# Reshaping a minibinder for ribosomal protein eL18

Our starting design was a 78-residue helical minibinder, set with its second and fourth helices against large ribosomal subunit protein eL18 from Candidatus Thermoplasmatota.

Target: MKKSNPQITELIDYLYESAEKHGADIWKAVAKKLEKPSRNWAEVNVEKIAKHLNEGETALVTGKVLGDGIASKMEVAAINFSEQARKKIEEAGGKCYSLREIVDKNPKGKGIRIIGG

Starting binder: GPMTLEELKKKHPDSYRIFANHKPKFVKKVRKLFPSFSEEEAKALFDYAATILIPAADAGSKAASKMIDLIIKLANQP

Predicted starting complex, target first:
């Protein structure tokens, strides 16, 4: 089933390309999750991310990050962040990334943990 | 009366752990802003705030949730 959003289809293509170029199977796994209908993408609150993220890891959410709960100082990549989620992460000293940004920053995907809803 | 720290750790282990990760920076920041605070006093302030705010936020207090967020913001400001 084709996605109607060209930004998402371009992102998926970029993820597959990056997986092949850098030998990083994680980007292929992320791309496969994004091929699901967007209504089935993850929606994950900041506290769940903080609970499951180990020191030194970057969280990757294949969907949206929501702002309920306590945030840690953490780096999080996602499709989207609620206004509250972005504010909590940044005020806790962390950083929010798009998926494109995290691929560019960390092309081999080292230390990335995929966190689902 | 207020929950003890040990009761807090038992009842809210994940929230406590996540909040407590900010404690070292909070202590450093409070002592920088208020030099009359000893390290022990700043630690005690953090722990006391946790015992009040975490259970209240869990019970639905928006004010407690906002105060937790403000403490974390203060701890992590340059």
């Amino acid at each position: 089933m084709k996605k109607s959003n060209p930004q998402i289809t371009e992102l998926i293509d970029y993820l597959y390309e990056s997986a092949e170029k850098h030998g990083a199977d994680i980007w292929k796994a992320v791309a496969k999750k994004l091929e699901k209908p967007s209504r089935n993408w993850a929606e994950v609150n900041v506290e769940k991310i903080a609970k499951h993220l180990n020191e030194g890891e970057t969280a990757l959410v294949t969907g949206k990050v929501l702002g309920d709960g306590i945030a840690s100082k953490m780096e999080v990549a996602a499709i989207n962040f609620s206004e509250q989620a972005r504010k909590k992460i940044e005020e806790a000293g962390g950083k929010c990334y798009s998926l494109r940004e995290i691929v560019d920053k960390n092309p081999k995907g080292k230390g990335i943990r995929i966190i689902g809803g | 009366g207020p929950m003890t720290l040990e009761e807090l750790k038992k009842k809210h282990p994940d929230s406590y752990r996540i909040f407590a990760n900010h404690k070292p920076k909070f202590v450093k920041k409070v002592r920088k802003l208020f030099p009359s605070f000893s390290e022990e006093e700043a630690k005690a302030l953090f722990d006391y705030a946790a015992t009040i705010l975490i259970p209240a936020a869990d019970a639905g207090s928006k004010a407690a949730s906002k105060m937790i967020d403000l403490i974390i913001k203060l701890a992590n400001q340059p």

Helix 2 lay along the target's E47, A50, K51 and the loop from I70 to K73, while helix 4 reached I70, K88, E91 and A92. All structures here were computed, and every change in binding is a model's estimate rather than a measurement. Substitutions are always in the binder, and each variant was made from and compared with the template, the best design up to that point.

## 1. S15L, R17Y and K73Y

We begin with three polar contacts. In helix 2, S15 hydrogen-bonded to target E47 and R17 to the backbone of target K51. In helix 4, K73 formed a salt bridge with target E91.

The calculation strongly disfavored this variant and could not place it reliably. Losing those interactions together may have been too costly.

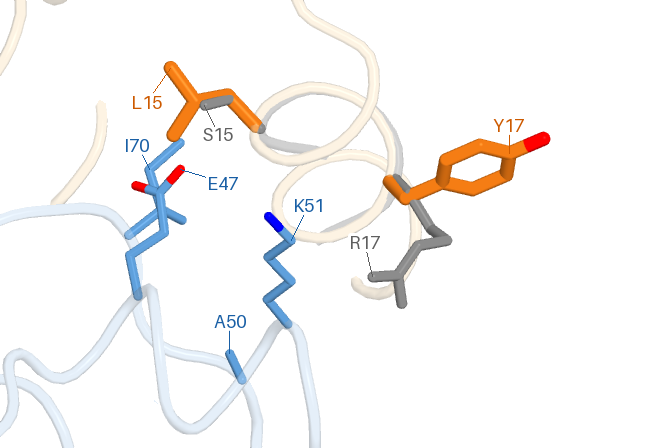
S15L and R17Y overlaid on the earlier pose near target E47, A50, K51 and I70, with old side chains gray, new ones orange and target residues blue. Each close-up shows one of several predicted models, with close polar atoms joined by dashes; the text counts only contacts that most of the models share.

## 2. H22F

H22, in helix 2, hydrogen-bonded to the backbone of target A71 and rested against target S72.

Phenylalanine here made a far poorer predicted binder, with no dependable binding arrangement. Its ring cannot supply that hydrogen bond, which this template may have needed.

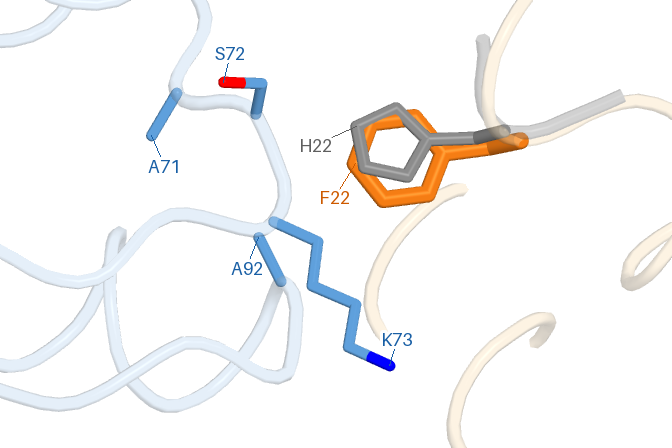
H22F beside target A71, S72, K73 and A92.

## 3. R17K, D58R and D69Q

R17 bonded to the backbone of target K51, D58 in helix 3 had no lasting contact, and D69 in helix 4 paired with target K88.

This was a better predicted binder and became the template. K17 let go of the target, and Q69 stayed against K88 without the salt bridge, but R58 formed a new one with target E47. Offering that glutamate a positive partner plausibly helped, although the three effects cannot be separated.

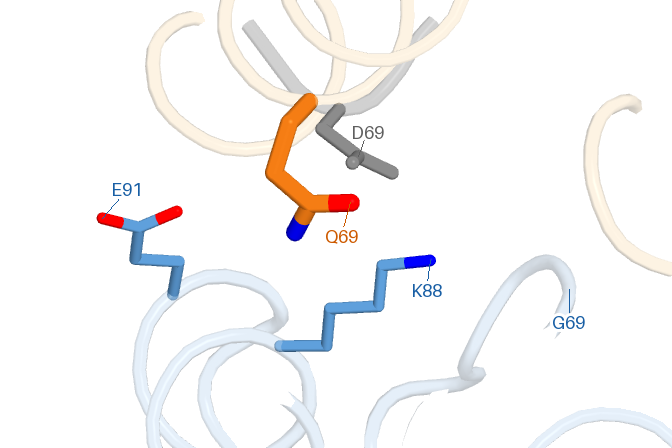
D69Q with target G69, K88 and E91.

## 4. H22F

Now the same substitution on the new template, where H22 still bonded to the backbone of target A71 and touched target S72 and A92.

The calculation favored it, and F22 was carried forward. The ring lay against S72 and A92. Binder I18 traded target K51 for S72, and binder N76 traded its packing against A92 for a hydrogen bond to the target's E91 backbone. Perhaps the previous three substitutions made the histidine's bond dispensable, letting nonpolar packing pay off. Notice that one substitution gave opposite answers in two backgrounds.

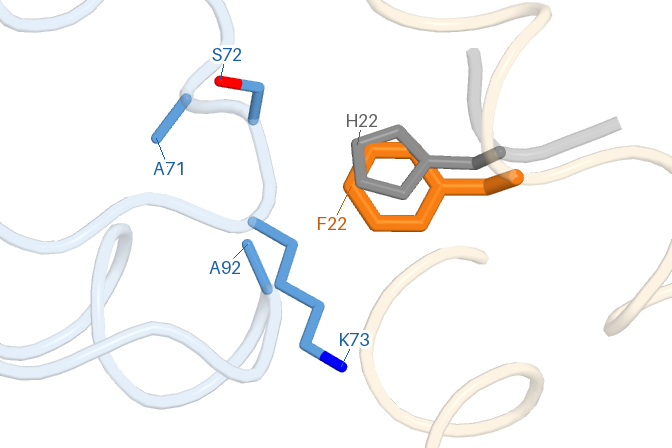
H22F among target A71, S72, K73 and A92.

## 5. D14T, F22M and I68T

D14, in helix 2, formed a salt bridge with target K51. F22 covered target S72 and A92, and I68, in helix 4, leaned on target I70.

The result was a much poorer predicted binder. T14 touched E47 and K51 but had no charge to offer, M22 lost hold of the target, and T68 met I70 with a smaller, more polar side chain. The bond from N76 to target E91 also disappeared. Weaker charge pairing and packing probably both contributed.

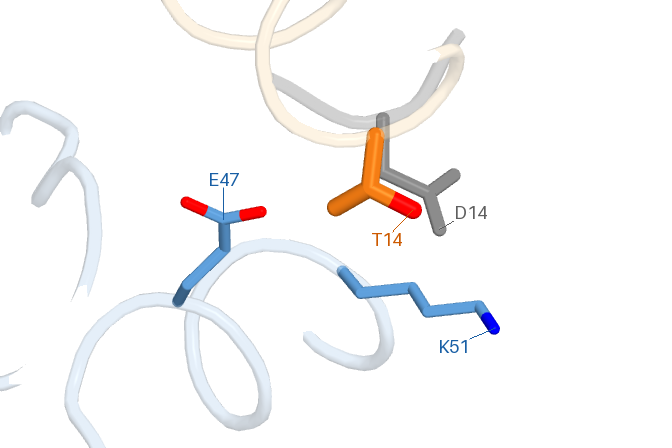
D14T near target E47 and K51.

## 6. K25W

K25, in helix 2, sat close to another positive charge, the target's K73.

Tryptophan was disfavored by the calculation. It removed the like-charge pairing but found no stable contact of its own, and the contacts do not explain the decline.

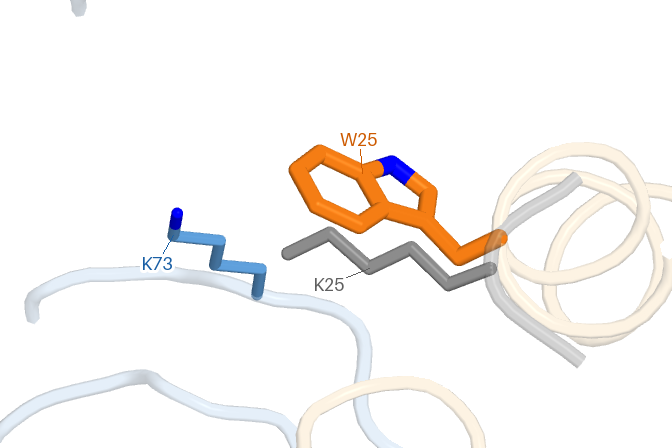
K25W near target K73.

## 7. T4S and L5P

T4, in the opening loop, and L5, in helix 1, both lay away from the interface.

The calculation was essentially indifferent, so the template stayed. Neither new residue reached the target, and proline is often tolerated at the start of a helix.

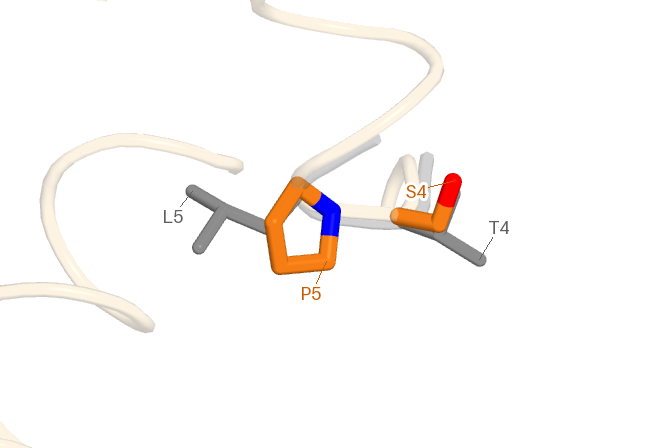
T4S and L5P, with no target residue close enough to draw.

## 8. D14E and K23R

Both of these helix 2 substitutions preserved charge. D14 paired with target K51, while K23 had no regular partner.

Together they gave a poorer predicted binder. E14 kept the salt bridge and R23 remained off the target, so the contacts offer no clear cause. Glutamate's extra length may have fitted less well, but it was not tested alone.

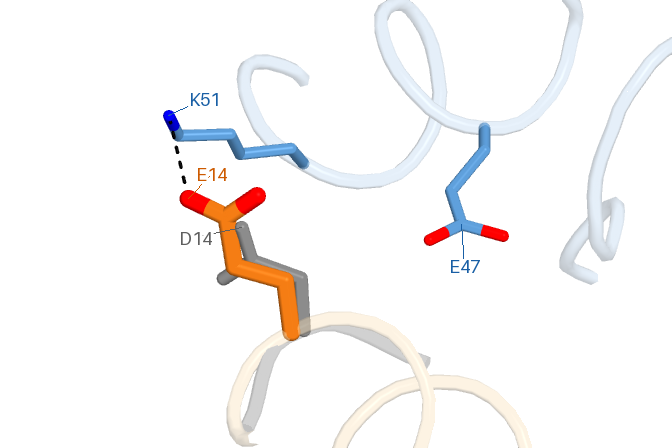
D14E with target E47 and K51.

## 9. N21T and K66E

Neither N21, in helix 2, nor K66, in helix 4, made a persistent contact with the target.

The pair was favored by the calculation and entered the template. T21 and E66 did not engage the target either, leaving the gain unexplained. An indirect effect on the binder's shape or overall charge is possible.

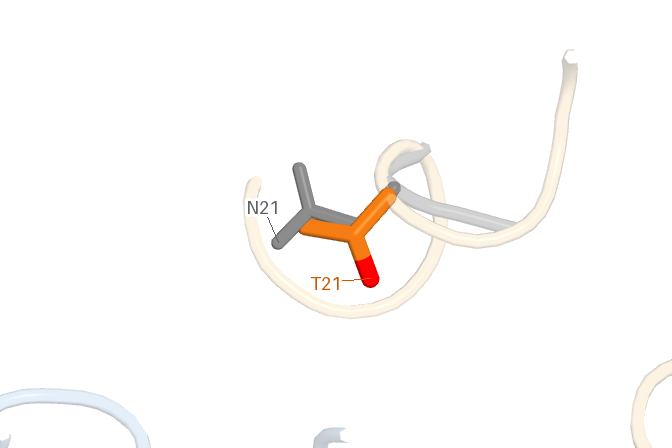
N21T, with no target residue near enough to show.

## 10. S15G, I18H and K25A

S15 bonded to target E47, and K25 neighbored target K73. Between them in helix 2, I18 nestled among the target's E47, A50, I70 and S72.

The calculation came down heavily against this variant. G15 only grazed E47 and I70, and A25 was out of contact. H18 kept much of the packing, added target K51 and hydrogen-bonded to S72. Even so, a polar ring may suit the surface of A50 and I70 poorly, and glycine both gave up a hydrogen bond and tends to loosen helices.

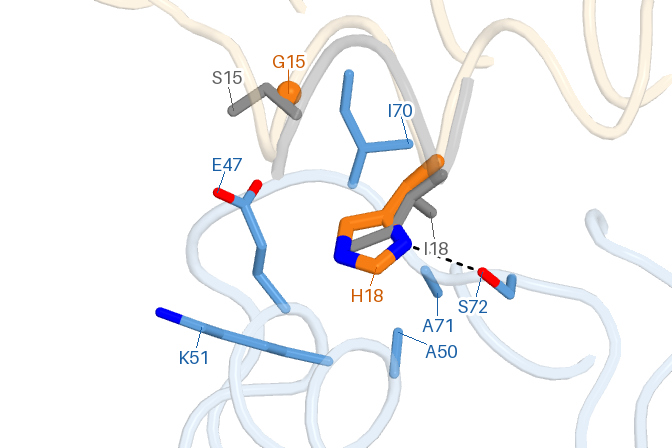
I18H and S15G facing target E47, A50, K51, I70, A71 and S72.

## 11. I18L and I72E

I18 occupied that same patch around target A50 and I70, while I72, in helix 4, sat against target A92.

This was a far poorer predicted binder, for which no trustworthy pose emerged. Leucine branches differently from isoleucine, and glutamate would bring a charge to a nonpolar contact next to the target's acidic E91. Either could have been responsible.

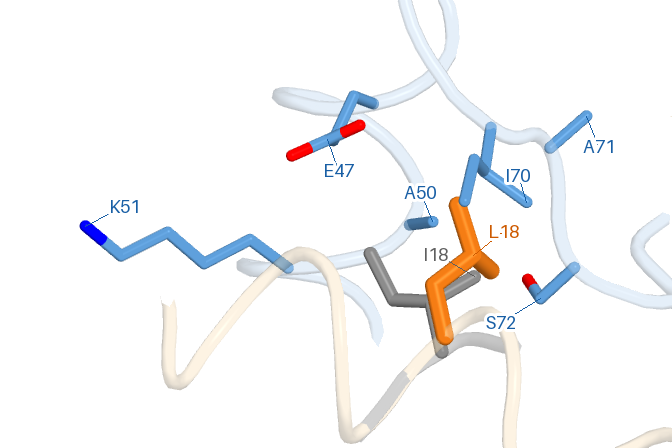
I18L overlaid on the earlier pose, with target E47, A50, K51, I70 and S72.

## 12. S15H and K73Y

S15 held its hydrogen bond to target E47, whereas binder K73 by now only brushed target E91.

The variant was strongly disfavored by the calculation. H15 kept the bond and pressed against E47 and target I70, and Y73 lay against E91, but I18 lost its contact with E47. A larger residue at 15 may have crowded its neighbor away.

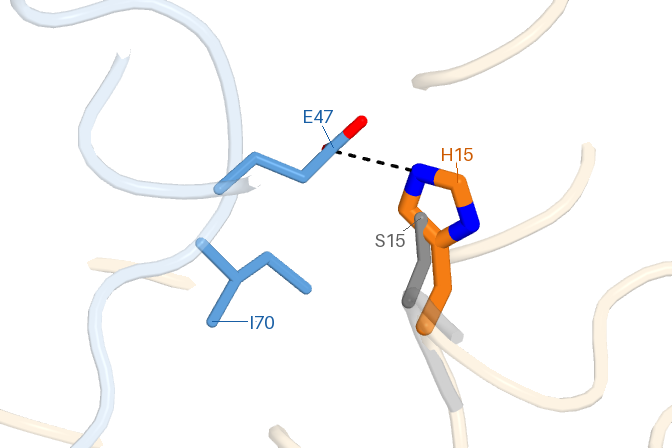
S15H beside target E47 and I70.

## 13. S15Q, Q69M and K73Q

S15 bonded to target E47. Q69 rested on target K88 and, in this template, hydrogen-bonded to target E91, which binder K73 just skimmed.

Out came a much poorer predicted binder. Q15 retained the bond, yet I18 again lost E47, consistent with crowding. M69 touched K88 and E91 without a hydrogen bond, and Q73 remained marginal. Keeping a bond to E47 was apparently not enough.

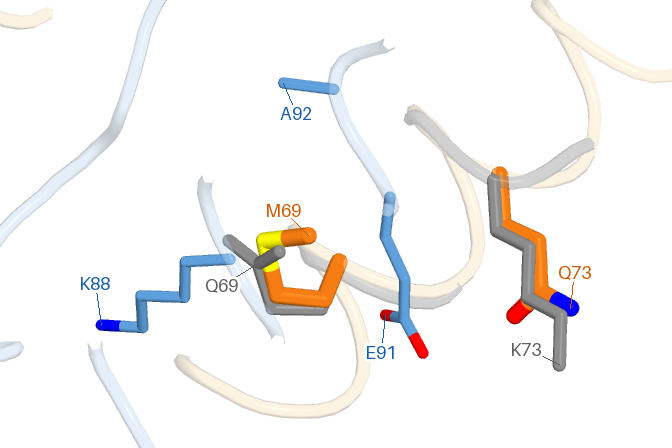
Q69M and K73Q near target K88, E91 and A92.

## 14. S65A and N76E

In helix 4, S65 had a glancing contact with target K88, and N76 hydrogen-bonded to the target backbone at E91 and A92.

Predicted binding was about the same, and the template was retained. A65 lost contact, E76 lay against A92 without the backbone bonds, and binder K73 settled onto E91. Either those bonds mattered little or the new packing made up for them.

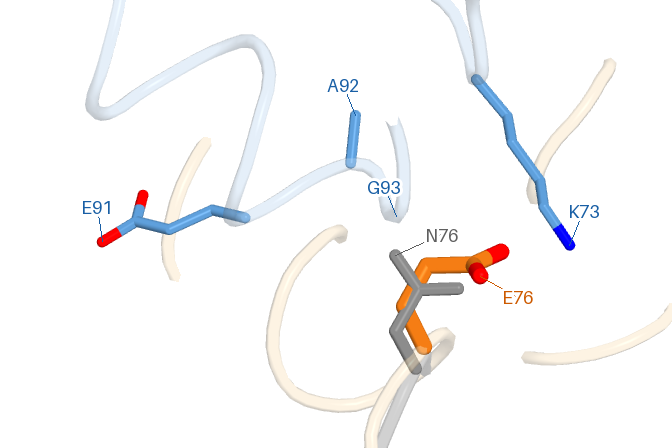
N76E with target K73, E91, A92 and G93.

## 15. I54V, R58L and Q69R

From helix 3, I54 touched target I70 and R58 paired with target E47. Q69 met target K88 and bonded to E91.

The calculation disfavored the combination. V54 and L58 both lost the target. R69 and binder K73 each formed a salt bridge with E91, but R69 also came up against the target's positive K87. The new bridges seemingly could not offset that repulsion and the lost helix 3 contacts.

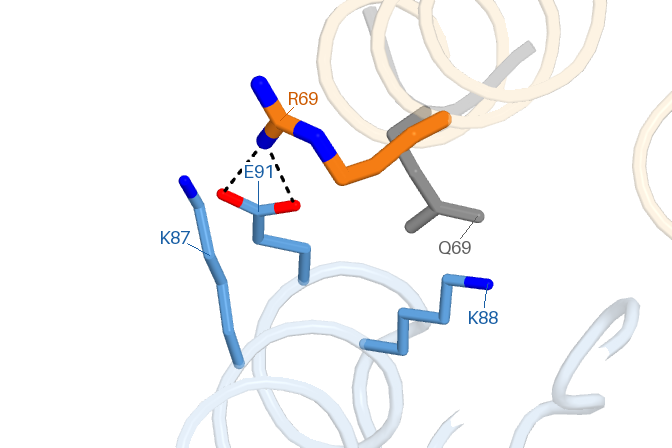
Q69R among target K87, K88 and E91.

## 16. F19I, Q69H and N76W

F19, in helix 2, lay against target I70. Q69 contacted target K88 and E91, and N76 bonded to the target backbone at E91 and A92.

These made a far poorer predicted binder. H69 kept both partners and the hydrogen bond, while W76 spread over target K73, A92 and G93, still bonding to A92. Binder K73 regained its bridge to E91, and K25 no longer sat near target K73. But I19 lost I70. That loss, or tryptophan's bulk, may have outweighed the added contacts.

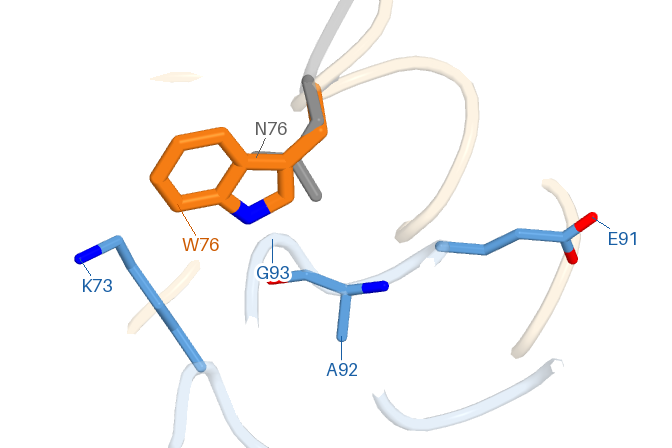
N76W beside target K73, E91, A92 and G93.

## What this target wants

The best design was variant 9, carrying R17K, N21T, H22F, D58R, K66E and D69Q. It was a far better predicted binder than the start, with a confidently modelled interface.

Final binder: GPMTLEELKKKHPDSYKIFATFKPKFVKKVRKLFPSFSEEEAKALFDYAATILIPAARAGSKAASEMIQLIIKLANQP

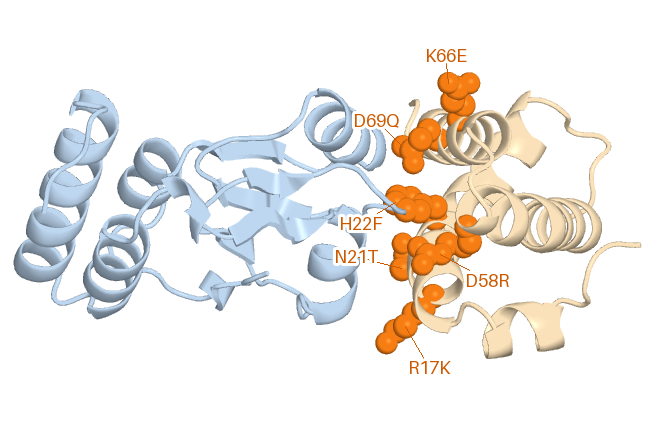
The final complex, with the target pale blue, the binder pale orange and side chains that differ from the start as orange spheres.

The predictions favor a nonpolar center, with binder I18, F19, I54 and I68 around target I70, and F22 and I72 against target A92. F22 was favored only once K17, R58 and Q69 were present. Around that center they favor matched polar partners: acidic D14 for target K51, small S15 and basic R58 for target E47, and neutral Q69 between target K88 and E91. Position 76 accepted glutamate in place of asparagine.

They argue against bulk at 15, tryptophan at 25, a charge at 72, and smaller or more polar side chains around target I70. Most of these lessons came from combined substitutions, so they remain inferences. Extra contacts often accompanied poorer predicted binding, and the calculation generally preferred variants that kept the central packing intact.